# Minibinder mutations against a bacterial molybdenum cofactor carrier

The target is a bacterial molybdenum cofactor carrier.

Target sequence: MLLKIISGGQTGADRAALDAGLDAGFPIGGSCPVGRMAEDGPIDQRYNLLEIGGGYRQRTRKNVADGDGTAIFYDAYLQGGTEATVAFCIKQGKPYKLIDIALVTQTVAVDLLMDFVQQFNISILNVAGPRASGCPAIYDYVNQVISQVIQRSMAE

Starting minibinder: MLSDKELLDALESVGYILDVSDEEAEIMARAIQGIQVLKKFKGKNVQTPEQIQDVEKARKKLDKLSEIFKKFGFDLLNATKEDLEEFIKNR

In silico complex, binder last:
Amino acid sequence: MLLKIISGGQTGADRAALDAGLDAGFPIGGSCPVGRMAEDGPIDQRYNLLEIGGGYRQRTRKNVADGDGTAIFYDAYLQGGTEATVAFCIKQGKPYKLIDIALVTQTVAVDLLMDFVQQFNISILNVAGPRASGCPAIYDYVNQVISQVIQRSMAE
Amino acid sequence: MLSDKELLDALESVGYILDVSDEEAEIMARAIQGIQVLKKFKGKNVQTPEQIQDVEKARKKLDKLSEIFKKFGFDLLNATKEDLEEFIKNR
């Protein structure tokens, strides 16, 4: 049963997932870098994130470790920090689900993530993907999909 | 023999359960982009030096991925869909 969304607090996919949780009154968390650094400035304190050392790489490693599985969104090509997230999932033996927003409709993505949550008994879902500057469409897509995943999980 | 989608599905289905080194995990993650690049140029003329270089880099990423799977007794690049399903089932 899904109980919590975690993410790193960066613009784009991270922020979209955390906003979906906050808007629904659903538990959120995750780790961010010391200084709460993100592309749009320091991450607002309303995102209850734990600051940890080692920069973006270490907080990504920790979020993968703290989640029961990771939903990874991208637009056509896996690259940058999103590629690093996959490597951490593989290194740590953690299940992950890739969602190409260029090919998968939001309705299908919700179904895929509901199945993923059930298959691996995920209570804490980590969400990853590109920052807003790297993928302008990512925020709306991830926000809509994660909001629906939360809504369906709360109704069950 | 496996399609680009089937290769991506294989990585998603078994990539996280194989006992691999940190370096091997990074190679596997980079191979995802390699598959996506090859998908982009499938059935198209690759003519510019940049396009040729991109395709060659992607094929090298797949070769490295294939060498990792051979450690687990699986010939990823010559496998059928049925071979993959059996490999997943036994993991």
């Amino acid at each position: 049963m899904l109980l919590k969304i975690i993410s790193g607090g960066q613009t784009g996919a991270d922020r979209a997932a955390l906003d979906a949780g906050l808007d629904a009154g659903f538990p959120i968390g995750g780790s961010c870098p010391v200084g709460r650094m993100a592309e749009d400035g320091p991450i607002d304190q309303r995102y209850n994130l734990l600051e940890i050392g080692g920069g973006y790489r270490q907080r990504t490693r920790k979020n993968v470790a703290d989640g029961d599985g990771t939903a990874i969104f991208y637009d056509a090509y896996l690259q940058g920090g999103t590629e690093a997230t996959v490597a951490f999932c593989i290194k740590q033996g953690k299940p992950y689900k890739l969602i190409d927003i260029a090919l998968v409709t939001q309705t299908v993505a919700v179904d895929l993530l509901m199945d993923f949550v059930q298959q691996f008994n995920i209570s804490i879902l980590n969400v990853a993907g590109p920052r807003a500057s790297g993928c302008p469409a990512i925020y709306d897509y991830v926000n809509q999909v994660i909001s629906q995943v939360i809504q369906r999980s709360m109704a069950e | 023999m496996l399609s680009d989608k089937e290769l991506l599905d294989a990585l998603e289905s078994v990539g996280y359960i194989l006992d691999v080194s940190d370096e091997e995990a990074e190679i596997m993650a980079r191979a995802i982009q390699g598959i996506q690049v090859l998908k982009k140029f499938k059935g198209k003329n690759v003519q510019t030096p940049e396009q040729i270089q991109d395709v060659e880099k992607a094929r090298k990423k797949l070769d490295k991925l294939s060498e990792i799977f051979k450690k687990f007794g699986f010939d990823l690049l010559n496998a059928t869909k049925e071979d993959l399903e059996e490999f997943i089932k036994n993991r």

All structures here are computed models, so every effect on binding is a prediction rather than a measurement.

## 1. L11->I + R30->K

Predicted binding is about the same, and the starting design remains the best design so far. Binder position 11, in helix 1, keeps its hydrogen bond to target Y96, a backbone interaction that needs no particular side chain. In helix 2, R30 rests against target E83, and lysine forms a salt bridge there. Binder E12 meanwhile loses its hydrogen bond to the target L98 backbone, which may offset that gain.

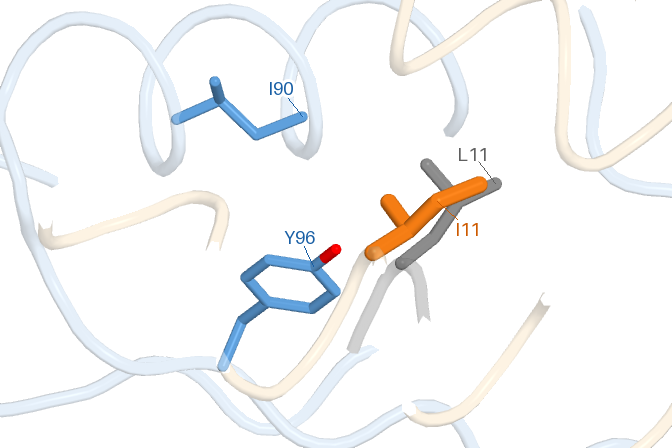
L11->I beside target I90 and Y96, with the old side chain in gray, the new one in orange and target residues in blue. Throughout, dashed lines are the polar contacts of just the one model drawn; the discussion ignores those that don't recur across predictions.

## 2. G15->M + Q36->H

Predicted affinity decreases, so the pair is dropped. In binder helix 1, methionine lies against target I90, which G15 only grazes. In helix 2, histidine keeps Q36's hydrogen bond to target Y74 but loses its contact with Y77 and its hydrogen bond to the L78 backbone. A rigid ring may be unable to reach all the partners of a flexible amide.

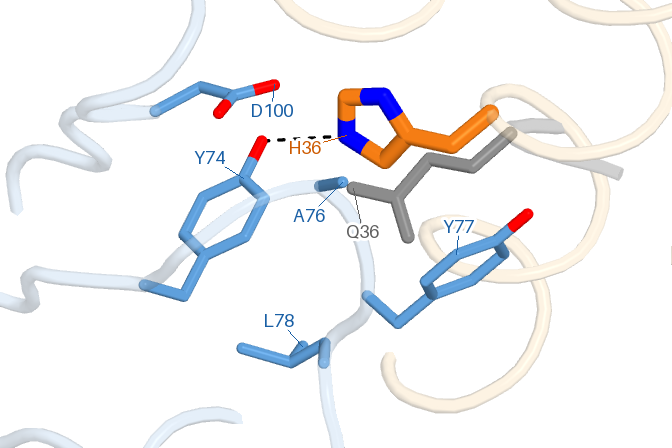
Q36->H among target Y74, Y77 and L78.

## 3. A29->Q + I32->Q

Predicted binding is much weaker, and the mutant is discarded. Both binder positions lie in helix 2 and meet nonpolar target residues: A29 sits against V86 and A87, and I32 against L78 and L98. The mutant cannot be placed reliably on the target. Polar amides probably suit this greasy surface poorly, and glutamine may also be too long for position 29.

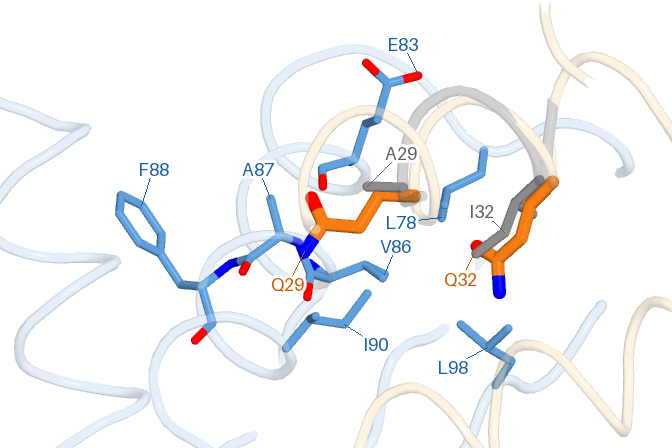
A29->Q + I32->Q laid onto the earlier design's pose, near target L78, V86, A87 and L98.

## 4. E12->Y + R30->H

This pair is expected to reduce affinity sharply and is not kept. Binder E12, in helix 1, lies along target Y96 and K97, forms a salt bridge with K97 and hydrogen-bonds to the L98 backbone. Tyrosine lacks the charge for that bridge, while histidine shortens the side chain facing target E83. No dependable bound arrangement emerges, so the share of each mutation is unclear.

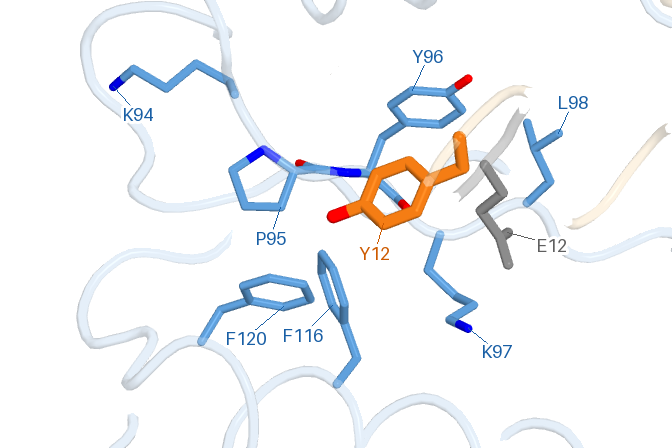
E12->Y laid onto the earlier design's pose, near target Y96, K97 and L98.

## 5. E12->D + R30->G

Predicted binding is weaker, leaving the starting design in place. Binder D12 retains the negative charge but only skims target Y96, K97 and L98, without the salt bridge or hydrogen bond. Being one carbon shorter, it apparently cannot reach. Glycine at binder position 30 gives up most contact with target E83 and may also loosen helix 2.

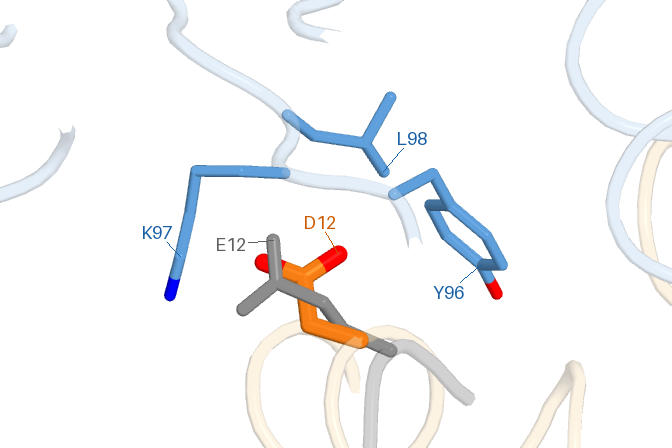
E12->D beside target Y96, K97 and L98.

## 6. A25->M + N78->H

Predicted affinity decreases steeply, and neither mutation is retained. Binder A25, in helix 2, nestles against target I90 and K91, whereas binder N78 is in a loop with no lasting target contact. The mutant's position on the target is uncertain. Crowding by methionine in a space suited to alanine is a plausible cause.

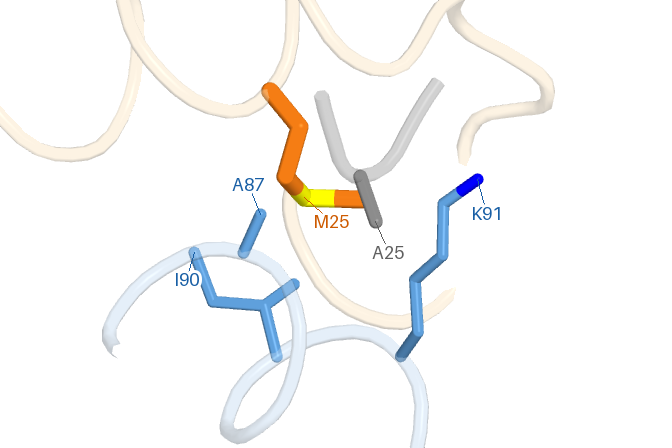
A25->M beside target A87, I90 and K91.

## 7. R30->E + K39->R

Predicted affinity is essentially unchanged, so the best design so far stands. Binder K39, in helix 2, only brushes target L103, while the longer arginine forms a salt bridge with target D100. Glutamate at binder position 30, however, puts a negative charge near target E83. The attraction and repulsion may cancel.

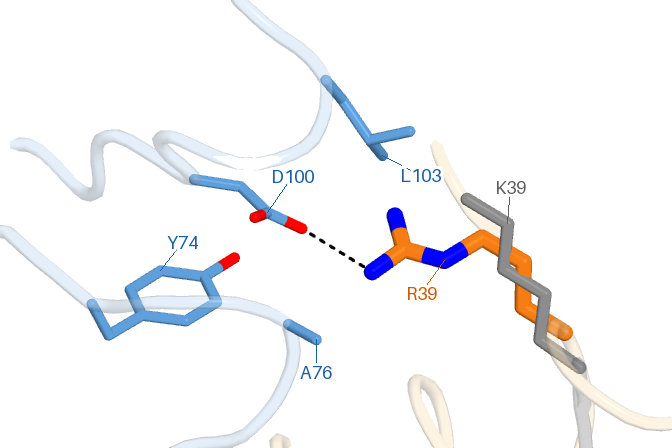
K39->R near target D100 and L103.

## 8. V20->P + V37->T

These mutations are expected to reduce affinity and are set aside. Binder position 20, in the loop between helices 1 and 2, has only glancing contact with target I90 as either residue. In helix 2, V37 leans on target Y77, and threonine mostly loses that contact. Replacing a methyl with a hydroxyl probably makes a poorer partner for the ring, though proline could also strain the loop.

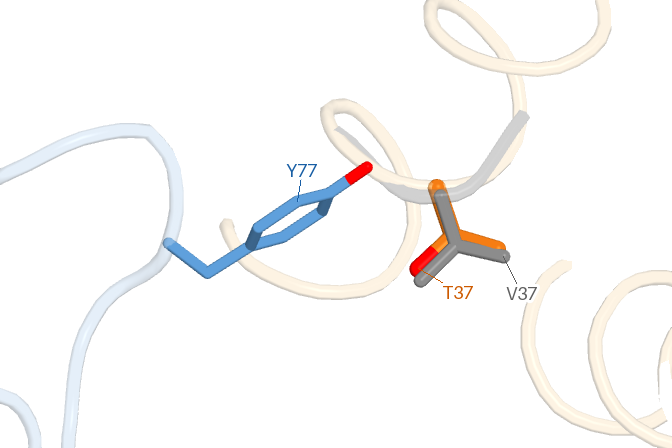
V37->T beside target Y77.

## 9. Y16->N + I32->W

Predicted binding is far weaker, and the pair is rejected. Binder Y16, in helix 1, spreads over target G93, K94, P95 and F120, whereas asparagine just reaches G93. Binder W32 still meets target L78 and L98, but nearby binder Q36 loses its contact with target Y77 and its hydrogen bond to the L78 backbone. Both the missing tyrosine ring and displacement by the bulky tryptophan may contribute.

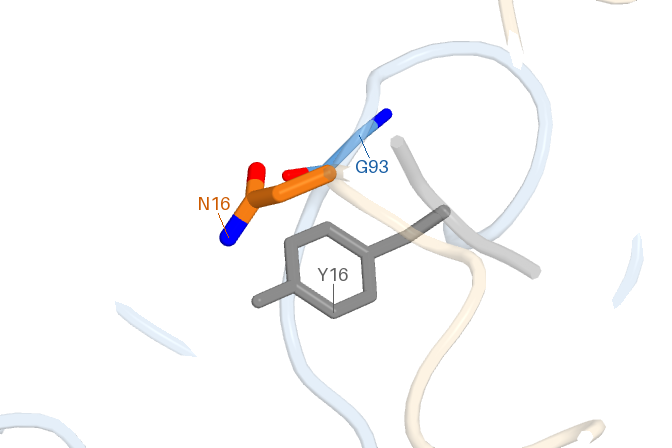
Y16->N near target G93, with the old binder laid onto the new pose.

## 10. R30->L + K39->R

There is no appreciable change in predicted binding, and the starting design stays. Binder R39 again pairs with target D100, and binder Q33 gains contact with target L78. Leucine at position 30 makes little contact with target E83. That loss may balance the gains, but the new salt bridge could also simply be worth little here.

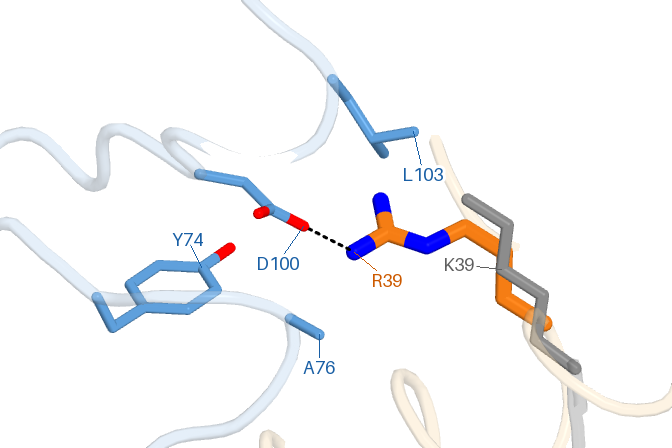
K39->R near target Y74, A76, D100 and L103.

## 11. E12->K + R30->W

Predicted affinity decreases greatly, so this mutant is abandoned. Lysine reverses the charge of the binder residue that pairs with target K97, and tryptophan brings a large ring to the position facing target E83. The model finds no trustworthy placement. Repulsion from K97 would fit the earlier losses at position 12, although each of those mutants also changes position 30.

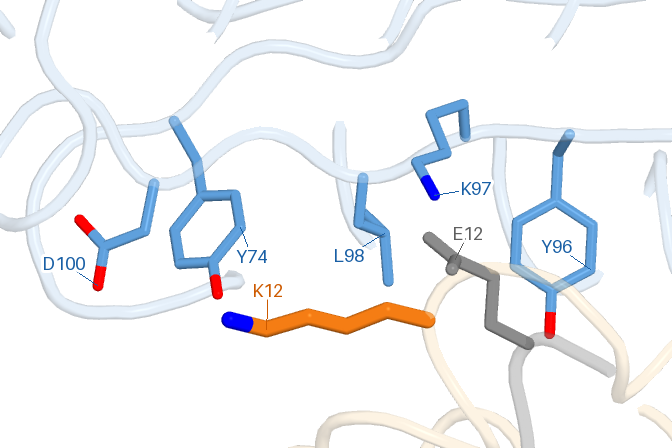
E12->K beside target Y96, K97 and L98.

## 12. Y16->A + M28->Y

Predicted binding is much weaker, and both mutations are dropped. Binder A16 retains only faint contact with target G93, K94 and P95, and none with F120. In helix 2, Y28 rests on target I90 as M28 does, and binder Q33 gains contact with target L78. As in mutant 9, removing the broad ring at position 16 is a likely cause.

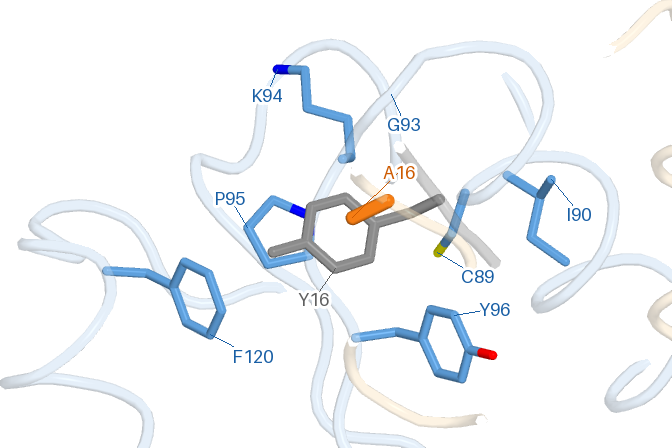
Y16->A near target G93, K94, P95 and F120.

## 13. D22->S + R59->K

Predicted binding is stronger, and this mutant becomes the best design so far. Binder D22, early in helix 2, lies against target K91, while the smaller, neutral serine hardly meets it. Binder position 59, in helix 3, has no persistent target contact as either residue. Binder Q33 gains contact with target L78, but it also does so in mutants 10 and 12, so the contacts do not explain the improvement.

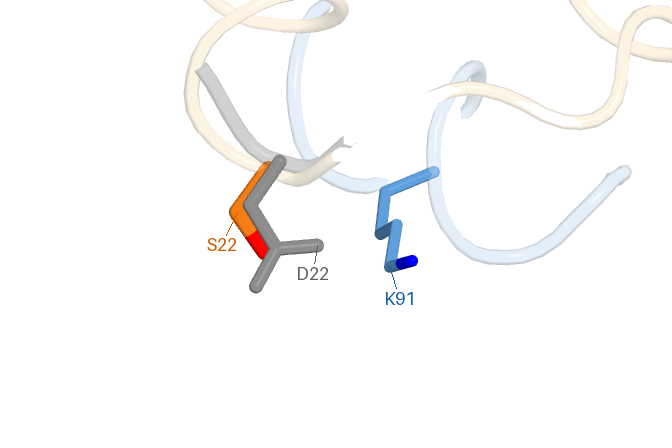
D22->S beside target K91.

## 14. K39->R + Q53->K

Added to mutant 13, this pair is expected to enhance affinity, giving a new best design so far. Binder R39 trades lysine's slight contact with target L103 for the salt bridge with D100, while position 53, in helix 3, makes no consistent target contact before or after. Binder Y16 gains contact with target Y96, and binder Q33 loses contact with target L78. The bridge may help now that R30 is retained, unlike in mutants 7 and 10, but its effect is not separated from that of Q53->K.

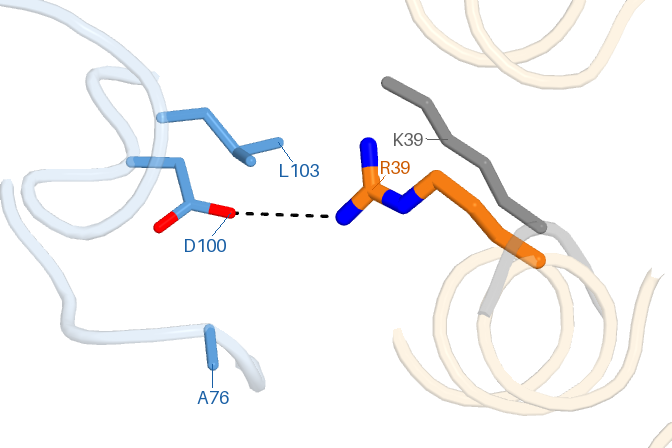
K39->R near target A76, D100 and L103.

## 15. L11->K + R39->F

Predicted affinity decreases sharply relative to mutant 14, which remains the best design so far. Phenylalanine cannot maintain binder R39's salt bridge with target D100. Lysine puts a charge at binder position 11, whose backbone hydrogen bond to target Y96 holds with leucine or isoleucine. With no credible bound model, either mutation could be responsible.

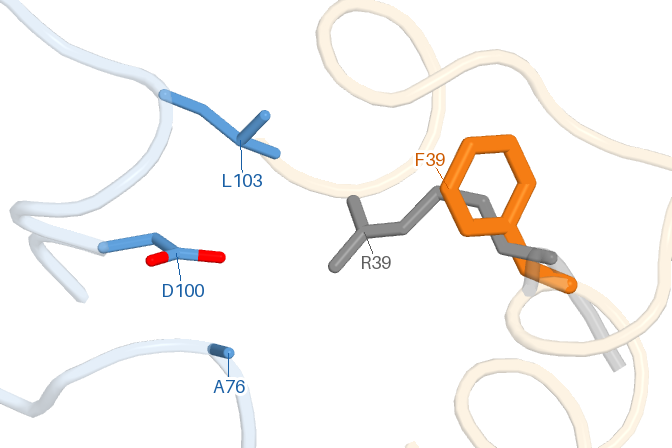
R39->F laid onto the earlier design's pose, near target A76, D100 and L103.

## 16. R30->E + R39->M

Predicted binding is weaker than for mutant 14, so the pair is not carried forward. Binder E30 again sits near the similarly charged target E83, and M39 loses the D100 bridge without finding another partner. Binder I32 gains contact with target Y96, apparently too little to compensate. The result fits the idea that R39 offsets the repulsion in mutant 7.

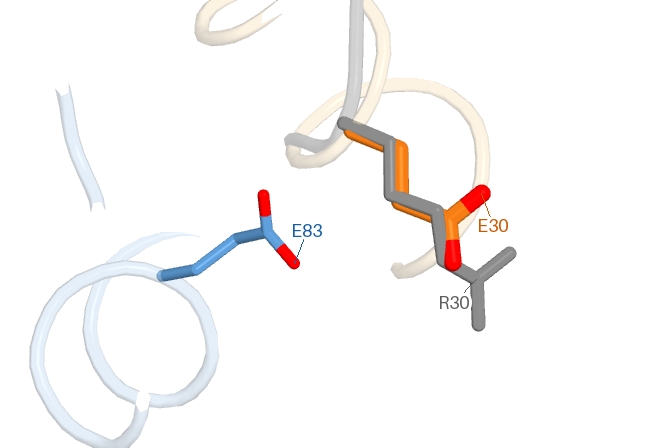
R30->E beside target E83.

## 17. S22->Y + A25->H

This pair is expected to reduce affinity greatly and is discarded. In mutant 14, binder S22 skirts target K91, and binder A25 fits against target A87, I90 and K91. With rings at both positions, the binding arrangement becomes uncertain. Together with mutant 6, this suggests little room at position 25, although tyrosine may add to the crowding.

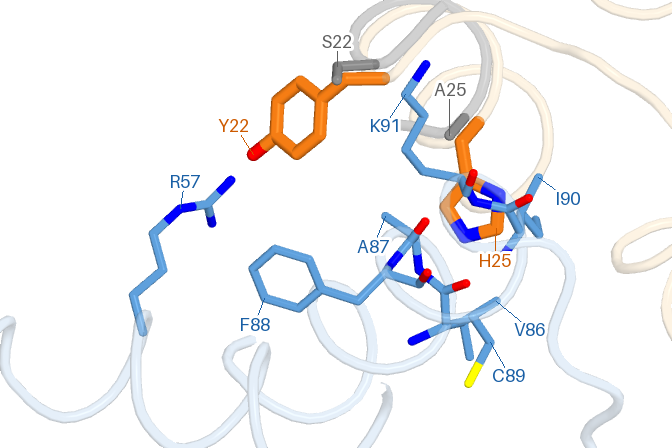
S22->Y + A25->H laid onto the earlier design's pose, near target A87, I90 and K91.

## The final design

Mutant 14 is the best overall, carrying D22->S + K39->R + Q53->K + R59->K. Its predicted binding is much stronger than that of the starting design, and its interface is modeled with confidence.

Final sequence: MLSDKELLDALESVGYILDVSSEEAEIMARAIQGIQVLRKFKGKNVQTPEQIKDVEKAKKKLDKLSEIFKKFGFDLLNATKEDLEEFIKNR

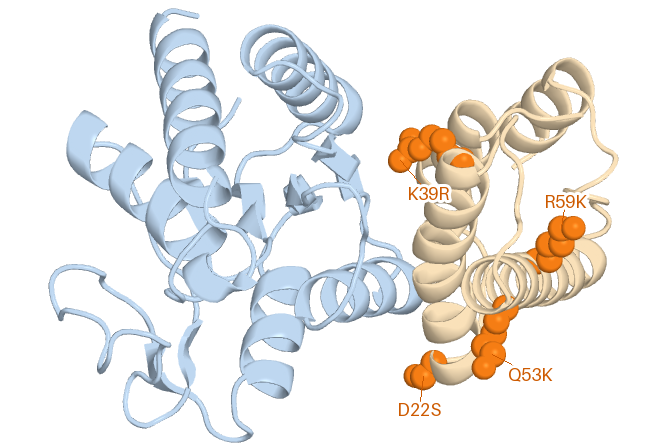
The whole final complex, with the target in pale blue, the binder in pale orange and side chains that differ from the start as orange spheres.

## What this target wants from a binder

Binder helices 1 and 2 carry the interface. Because every mutant changes two positions, the preferences of individual positions are inferred.

In helix 1, the predictions favor a long acidic side chain at binder position 12, reaching target K97 and the L98 backbone, and a broad aromatic ring at 16, covering target G93 through Y96 and F120. Leucine or isoleucine appears acceptable at 11.

In helix 2, they favor alanine at 25 and 29, close against target V86, A87, I90 and K91, and medium-sized nonpolar residues at 28, 32 and 37, facing target I90, L78/L98 and Y77 respectively. Glutamine at 36 supplies hydrogen bonds to target Y74 and the L78 backbone. Charges complement the target, with binder E26 opposite R57, R39 opposite D100, and arginine or lysine at the more tolerant position 30 opposite E83.

The predictions disfavor shortening E12 or changing its charge, shrinking Y16, adding bulk at 25, 29 or 32, placing polar groups against the nonpolar surfaces, and giving up the positive charge at 39.